# Nanobody replacements against a Tox-REase-9 domain-containing protein

The target was a Tox-REase-9 domain-containing protein from Actinomycetes.

Target sequence: MSYKNALGAGCDFEVTLPSGLRPDAVDWKNRVVRELKSDAKSSQATGRRQLKQYVAELEEMTGQSWTGHLDTYKRFG

Starting nanobody, numbered sequentially along the chain: QVQLVESGGGSVQAGGSLRLSCAASGKDLKVYILGWFRQAPGKEREGVAALVGYLGETYYADSVKGRFTVSLDNAKNTVYLQMNSLKPEDTALYYCAANPGRIPDKLLPSEYKYWGQGTQVTVSA

All structures and binding effects here were computed, and experiments might show something different.

## Y54→G

Binder Y54, in CDR2, lay against target W28, M61 and T62. Y54→G probably bound more loosely than the starting design. Glycine only grazed W28 and M61. Binder L55 picked up target R31 and T62, and binder R102 shifted its backbone hydrogen bond from M61 to E60, but apparently neither made up for the missing ring.

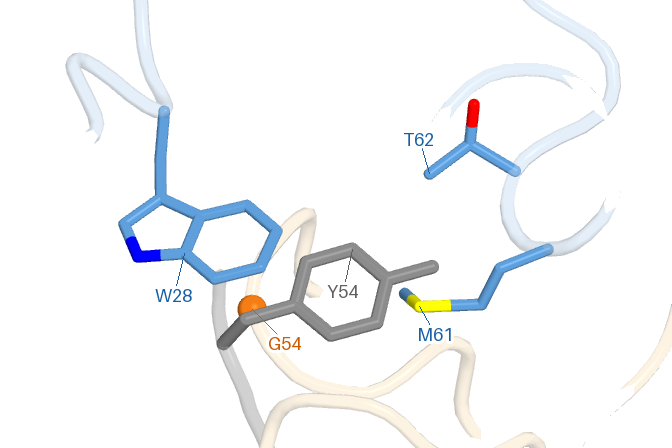
Y54→G beside target W28, M61 and T62, with the old side chain gray, the new one orange and target residues blue. Throughout, dashed lines are the polar contacts of just the one model drawn; the text follows the consensus of the predictions, so the two can differ.

## Y54→W/R102→W

Y54 was replaced again, together with CDR3's R102, which touched target T62 and shared a backbone hydrogen bond with M61. The pair was predicted to bind better than the start and became the working design. W54 kept the tyrosine's partners, while W102 lay along M61, T62 and G63 and bonded backbone to backbone with both E60 and M61. Binder V31 also reached M61. Broader coverage of this helix end probably helped, though neither replacement could be credited alone.

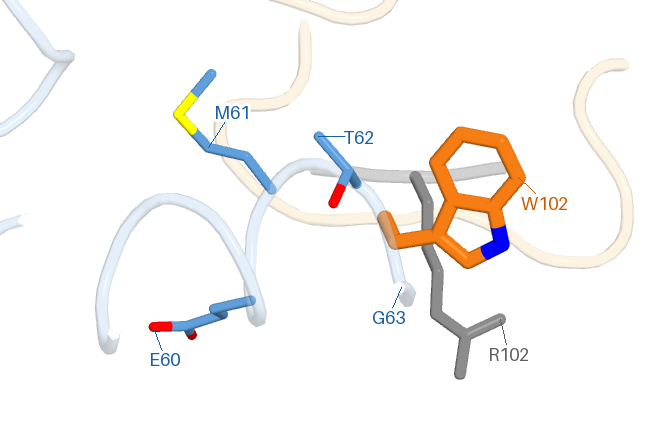
R102→W with target E60, M61, T62 and G63.

## P100→Y

In CDR3, P100 rested against target P18. With P100→Y, predicted affinity fell. Tyrosine still met P18, but binder V31 lost touch with target L17. Proline's rigidity may have helped position the binder's loops.

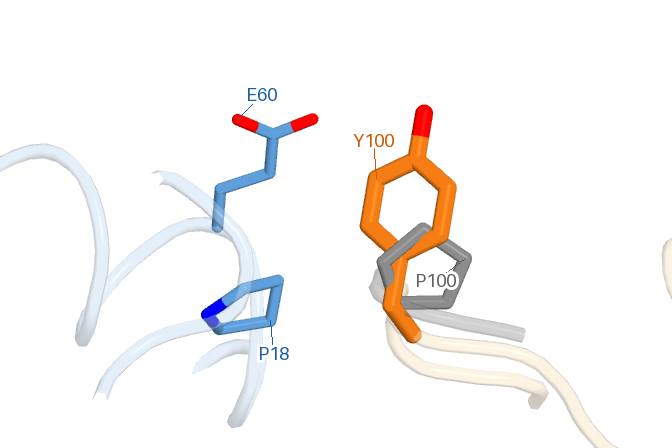
P100→Y near target P18 and E60.

## K27→S/Y32→F

In CDR1, K27 hydrogen-bonded to the backbone of target P18, and Y32 leaned on the same residue. In the model, K27→S/Y32→F made the binder less sticky. Neither new residue kept a stable contact, and binder V31 lost target L17. Serine was probably too short to stand in for lysine, but the missing tyrosine hydroxyl could also have mattered.

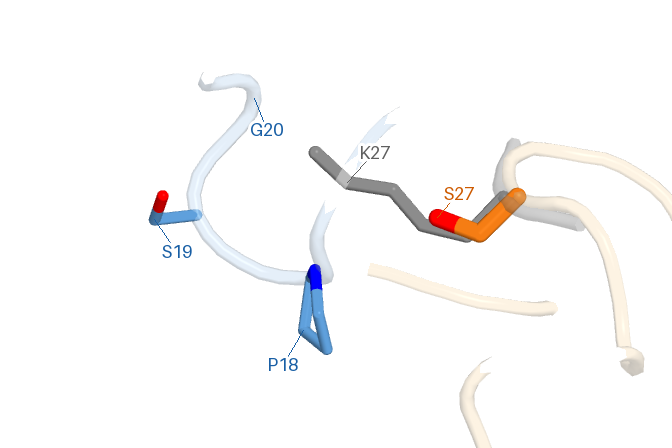
K27→S beside target P18, S19 and G20.

## K30→R/W102→R

CDR1's K30 formed a salt bridge with target D12, hydrogen-bonded to the E14 backbone and touched V15, while W102 spanned target E60 to G63. The K30→R/W102→R variant had a weaker predicted hold. R30 kept only the salt bridge, and R102 only the M61 backbone bond and the G63 contact. Either loss could have been responsible.

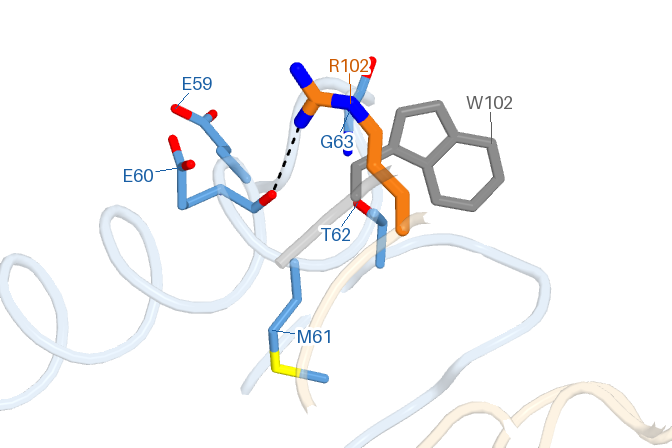
W102→R alongside target E59 through G63.

## V31→W

V31, in CDR1, nestled among target L17, P18, W28 and M61. According to the prediction, V31→W bound far worse than the working design. The binder could not be placed reliably, so there were no contacts to interpret. An indole was plausibly too large for this hydrophobic hollow.

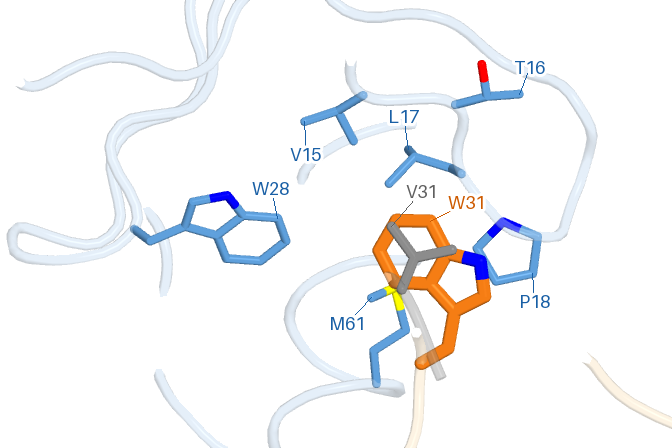
V31→W among target V15 through P18, W28 and M61.

## W54→G

Binder W54 covered target W28, M61 and T62. W54→G was probably much looser than the working design, and the model found no trustworthy arrangement of the complex. As with the earlier glycine, the likely cost was leaving a largely nonpolar patch uncovered.

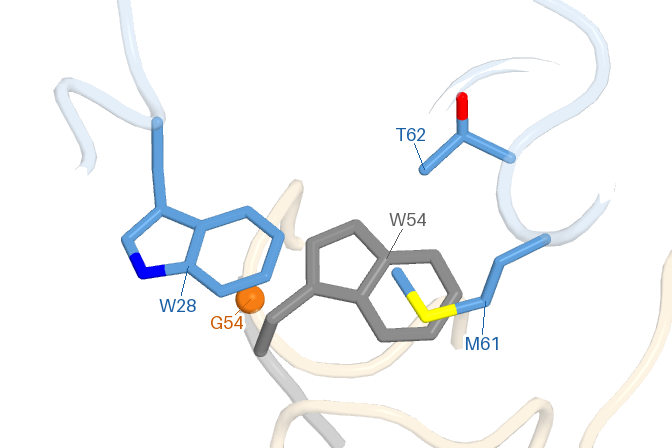
W54→G with target W28, M61 and T62.

## V31→L

Leucine added just one carbon to V31, the binder residue touching target L17, P18, W28 and M61. Relative to the working design, V31→L was expected to bind far worse. Its placement was again too uncertain to read. Leucine reaches farther and branches later than valine, so the site seemed to demand shape as well as hydrophobicity.

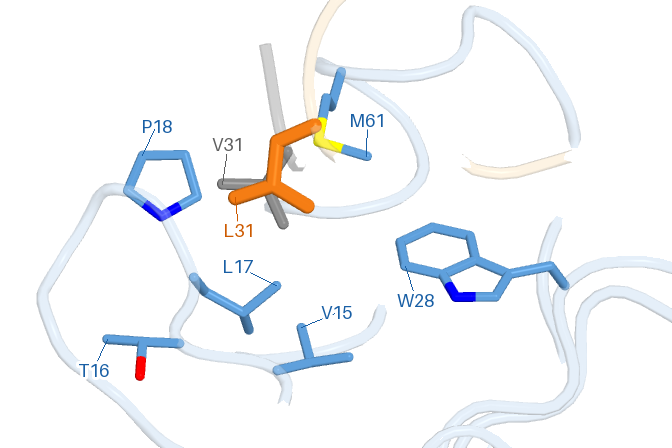
V31→L among target V15 through P18, W28 and M61.

## G101→P

G101, in CDR3, only brushed target E60 and M61. When the binder carried G101→P, its computed affinity dropped sharply. Proline made no closer contact, and binder Y32 lost target P18. These changes hardly explained so large a drop, though proline's constrained backbone may have distorted the loop.

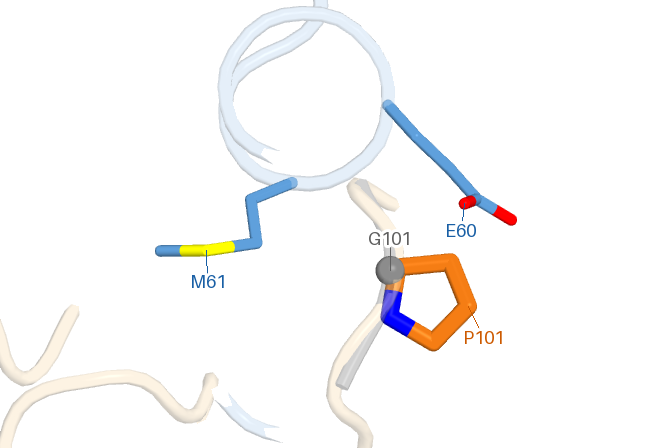
G101→P next to target E60 and M61.

## V31→T

Threonine swapped a methyl for a hydroxyl on V31, between target L17, P18, W28 and M61. V31→T left the modelled binder less sticky. T31 kept P18 and M61 but lost L17 and W28. With the shape nearly unchanged, polarity in a greasy site was the likely problem.

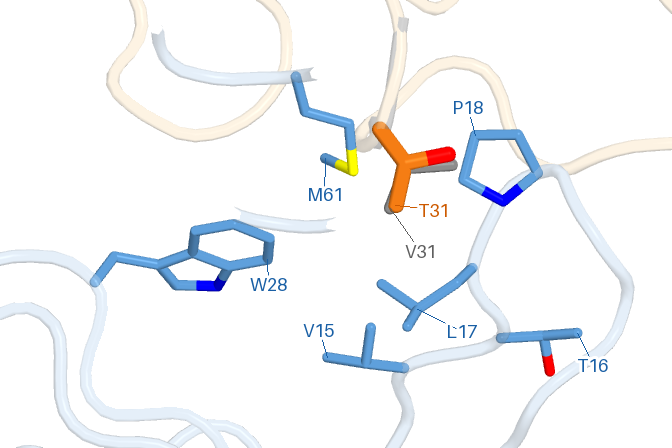
V31→T among target V15 through P18, W28 and M61.

## G101→K

Binder G101 had no side chain to offer target E60 and M61, which it skimmed. In the G101→K variant, the predicted hold was much stronger, and this became the working design. Lysine lay against E60 and formed a salt bridge with it. The gain probably came from engaging an acidic group that glycine had left unused.

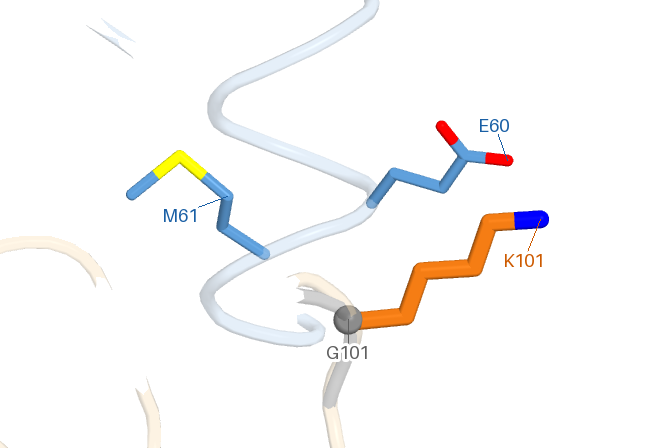
G101→K next to target E60 and M61.

## K27→Y/Y32→E

Binder K27 and Y32 both held target P18, by a backbone hydrogen bond and by direct packing, respectively. The prediction put K27→Y/Y32→E far below the working design. Y27 found no lasting partner, E32 scarcely reached P18, and binder W102 lost its packing against target M61. A carboxylate probably suited the proline ring poorly, but its effect could not be separated from losing the lysine.

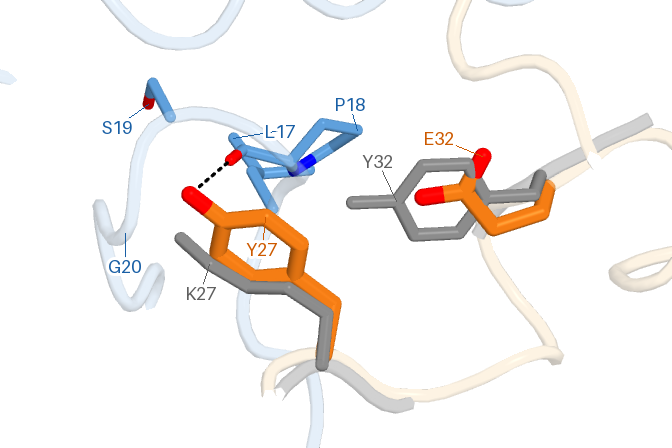
K27→Y/Y32→E near target L17, P18, S19 and G20.

## K30→N

Binder K30 engaged target D12, E14 and V15. K30→N was probably looser than the working design. Asparagine retained only a glancing contact with D12. Shorter and neutral, it apparently lacked both the reach and the charge for this acidic loop.

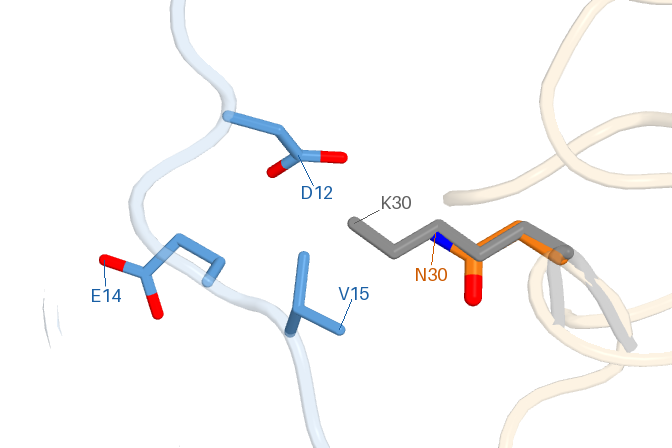
K30→N with target D12, E14 and V15.

## V31→A/W54→F

Binder V31 and W54 shared target W28 and M61, with V31 also touching L17 and P18, and W54 touching T62. Against the working design, V31→A/W54→F was predicted to bind worse. F54 kept the tryptophan's partners, whereas A31 kept only P18. That suggested an underfilled hollow, although the smaller ring at 54 may have contributed.

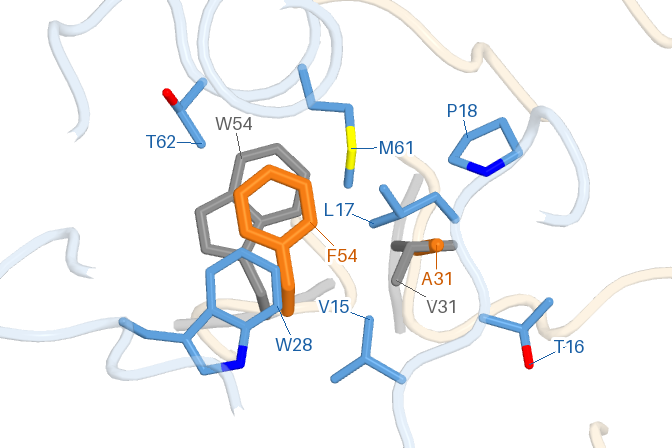
V31→A/W54→F with target V15 through P18, W28, M61 and T62.

## V31→Y

Tyrosine took the place of binder V31 amid target L17, P18, W28 and M61. With V31→Y, expected affinity fell steeply. Y31 traded L17 for V15 and T16 and hydrogen-bonded to the T16 backbone, but binder K27, Y32 and P100 all lost target P18. The ring seemed to win its own contacts by pushing its neighbors off the target.

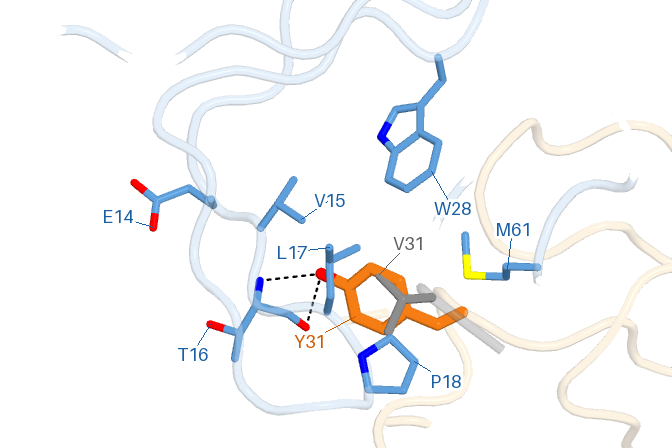
V31→Y among target E14 through P18, W28 and M61.

## V31→I/L55→Y

Target W28 was touched both by CDR2's L55 and by binder V31, which also met L17, P18 and M61. In the calculation, V31→I/L55→Y made the binder much less sticky. Both positions lost W28, and Y55 merely grazed target K29. Binder Y32 also came off P18, and W102 lost its packing against M61. Extra bulk at either position may have unseated the interface.

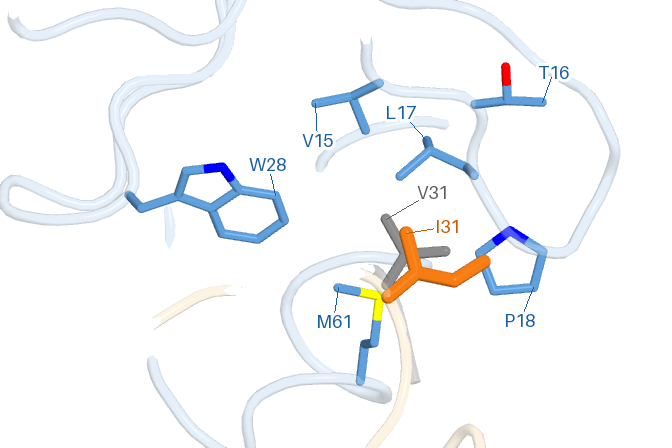
V31→I among target V15 through P18, W28 and M61.

## I33→Y/K101→L

CDR1's I33 made marginal contact with target M61, and binder K101 held the salt bridge to E60. The modelled hold of I33→Y/K101→L was weaker. Y33 gained a hydrogen bond to the M61 backbone, but L101 touched E60 without pairing with its charge, and binder W102 no longer lay against M61. The lost salt bridge was a plausible cause, though it was not tested alone.

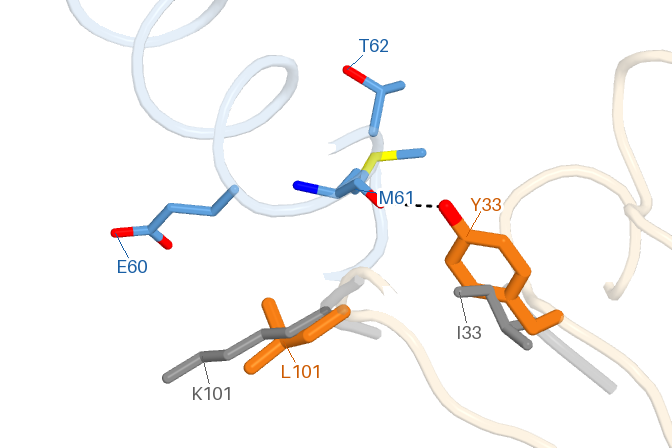
I33→Y/K101→L with target E60, M61 and T62.

## D28→K/Y32→W

In CDR1, D28 sat at the edge of target E14, and Y32 rested on P18. According to the model, D28→K/Y32→W bound far worse than the working design. K28 made no persistent contact despite the nearby acid, and W32 only skimmed P18. Poorer packing there may have contributed, but the contacts did not fully explain the size of the loss.

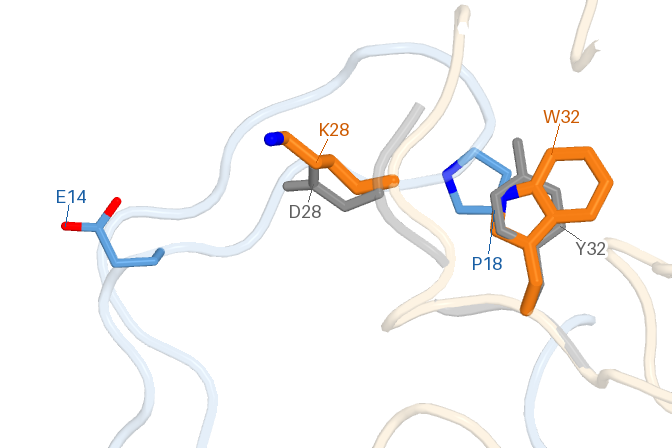
D28→K/Y32→W near target E14 and P18.

## Y54→W/G101→K/R102→W

The best design overall carried these three replacements. It was predicted to bind far better than the start, with a confidently modelled interface.

Final sequence: QVQLVESGGGSVQAGGSLRLSCAASGKDLKVYILGWFRQAPGKEREGVAALVGWLGETYYADSVKGRFTVSLDNAKNTVYLQMNSLKPEDTALYYCAANPKWIPDKLLPSEYKYWGQGTQVTVSA

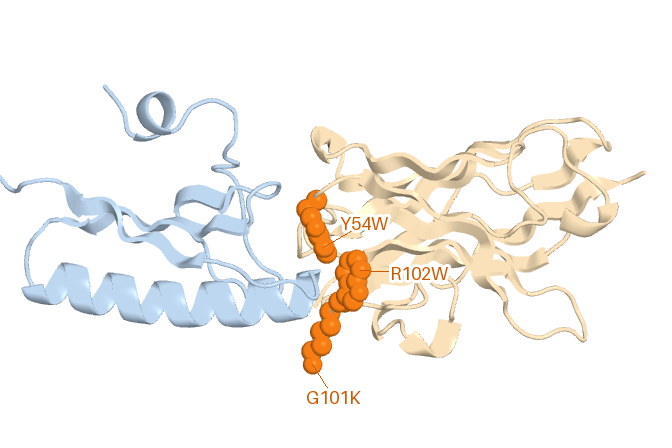
The final complex, with the target pale blue, the binder pale orange and the side chains that differ from the start as orange spheres.

The predictions favored a hydrophobic center with lysines on its flanks. Binder position 31 wanted valine, compact and nonpolar, against target L17, P18, W28 and M61. Position 54 wanted an aromatic ring over W28, M61 and T62, with L55 beside it on W28. Tryptophans at 54 and 102 did well as a pair, the latter lying along target E60 to G63. Binder K30 and K101 supplied long, positive side chains for target D12 and E60, while K27, Y32 and P100 surrounded target P18.

The models argued against added bulk or polarity at binder position 31, glycine at 54, proline at 101 and a short neutral residue at 30. They also disfavored replacements that loosened the grip on target P18, even when new contacts appeared elsewhere.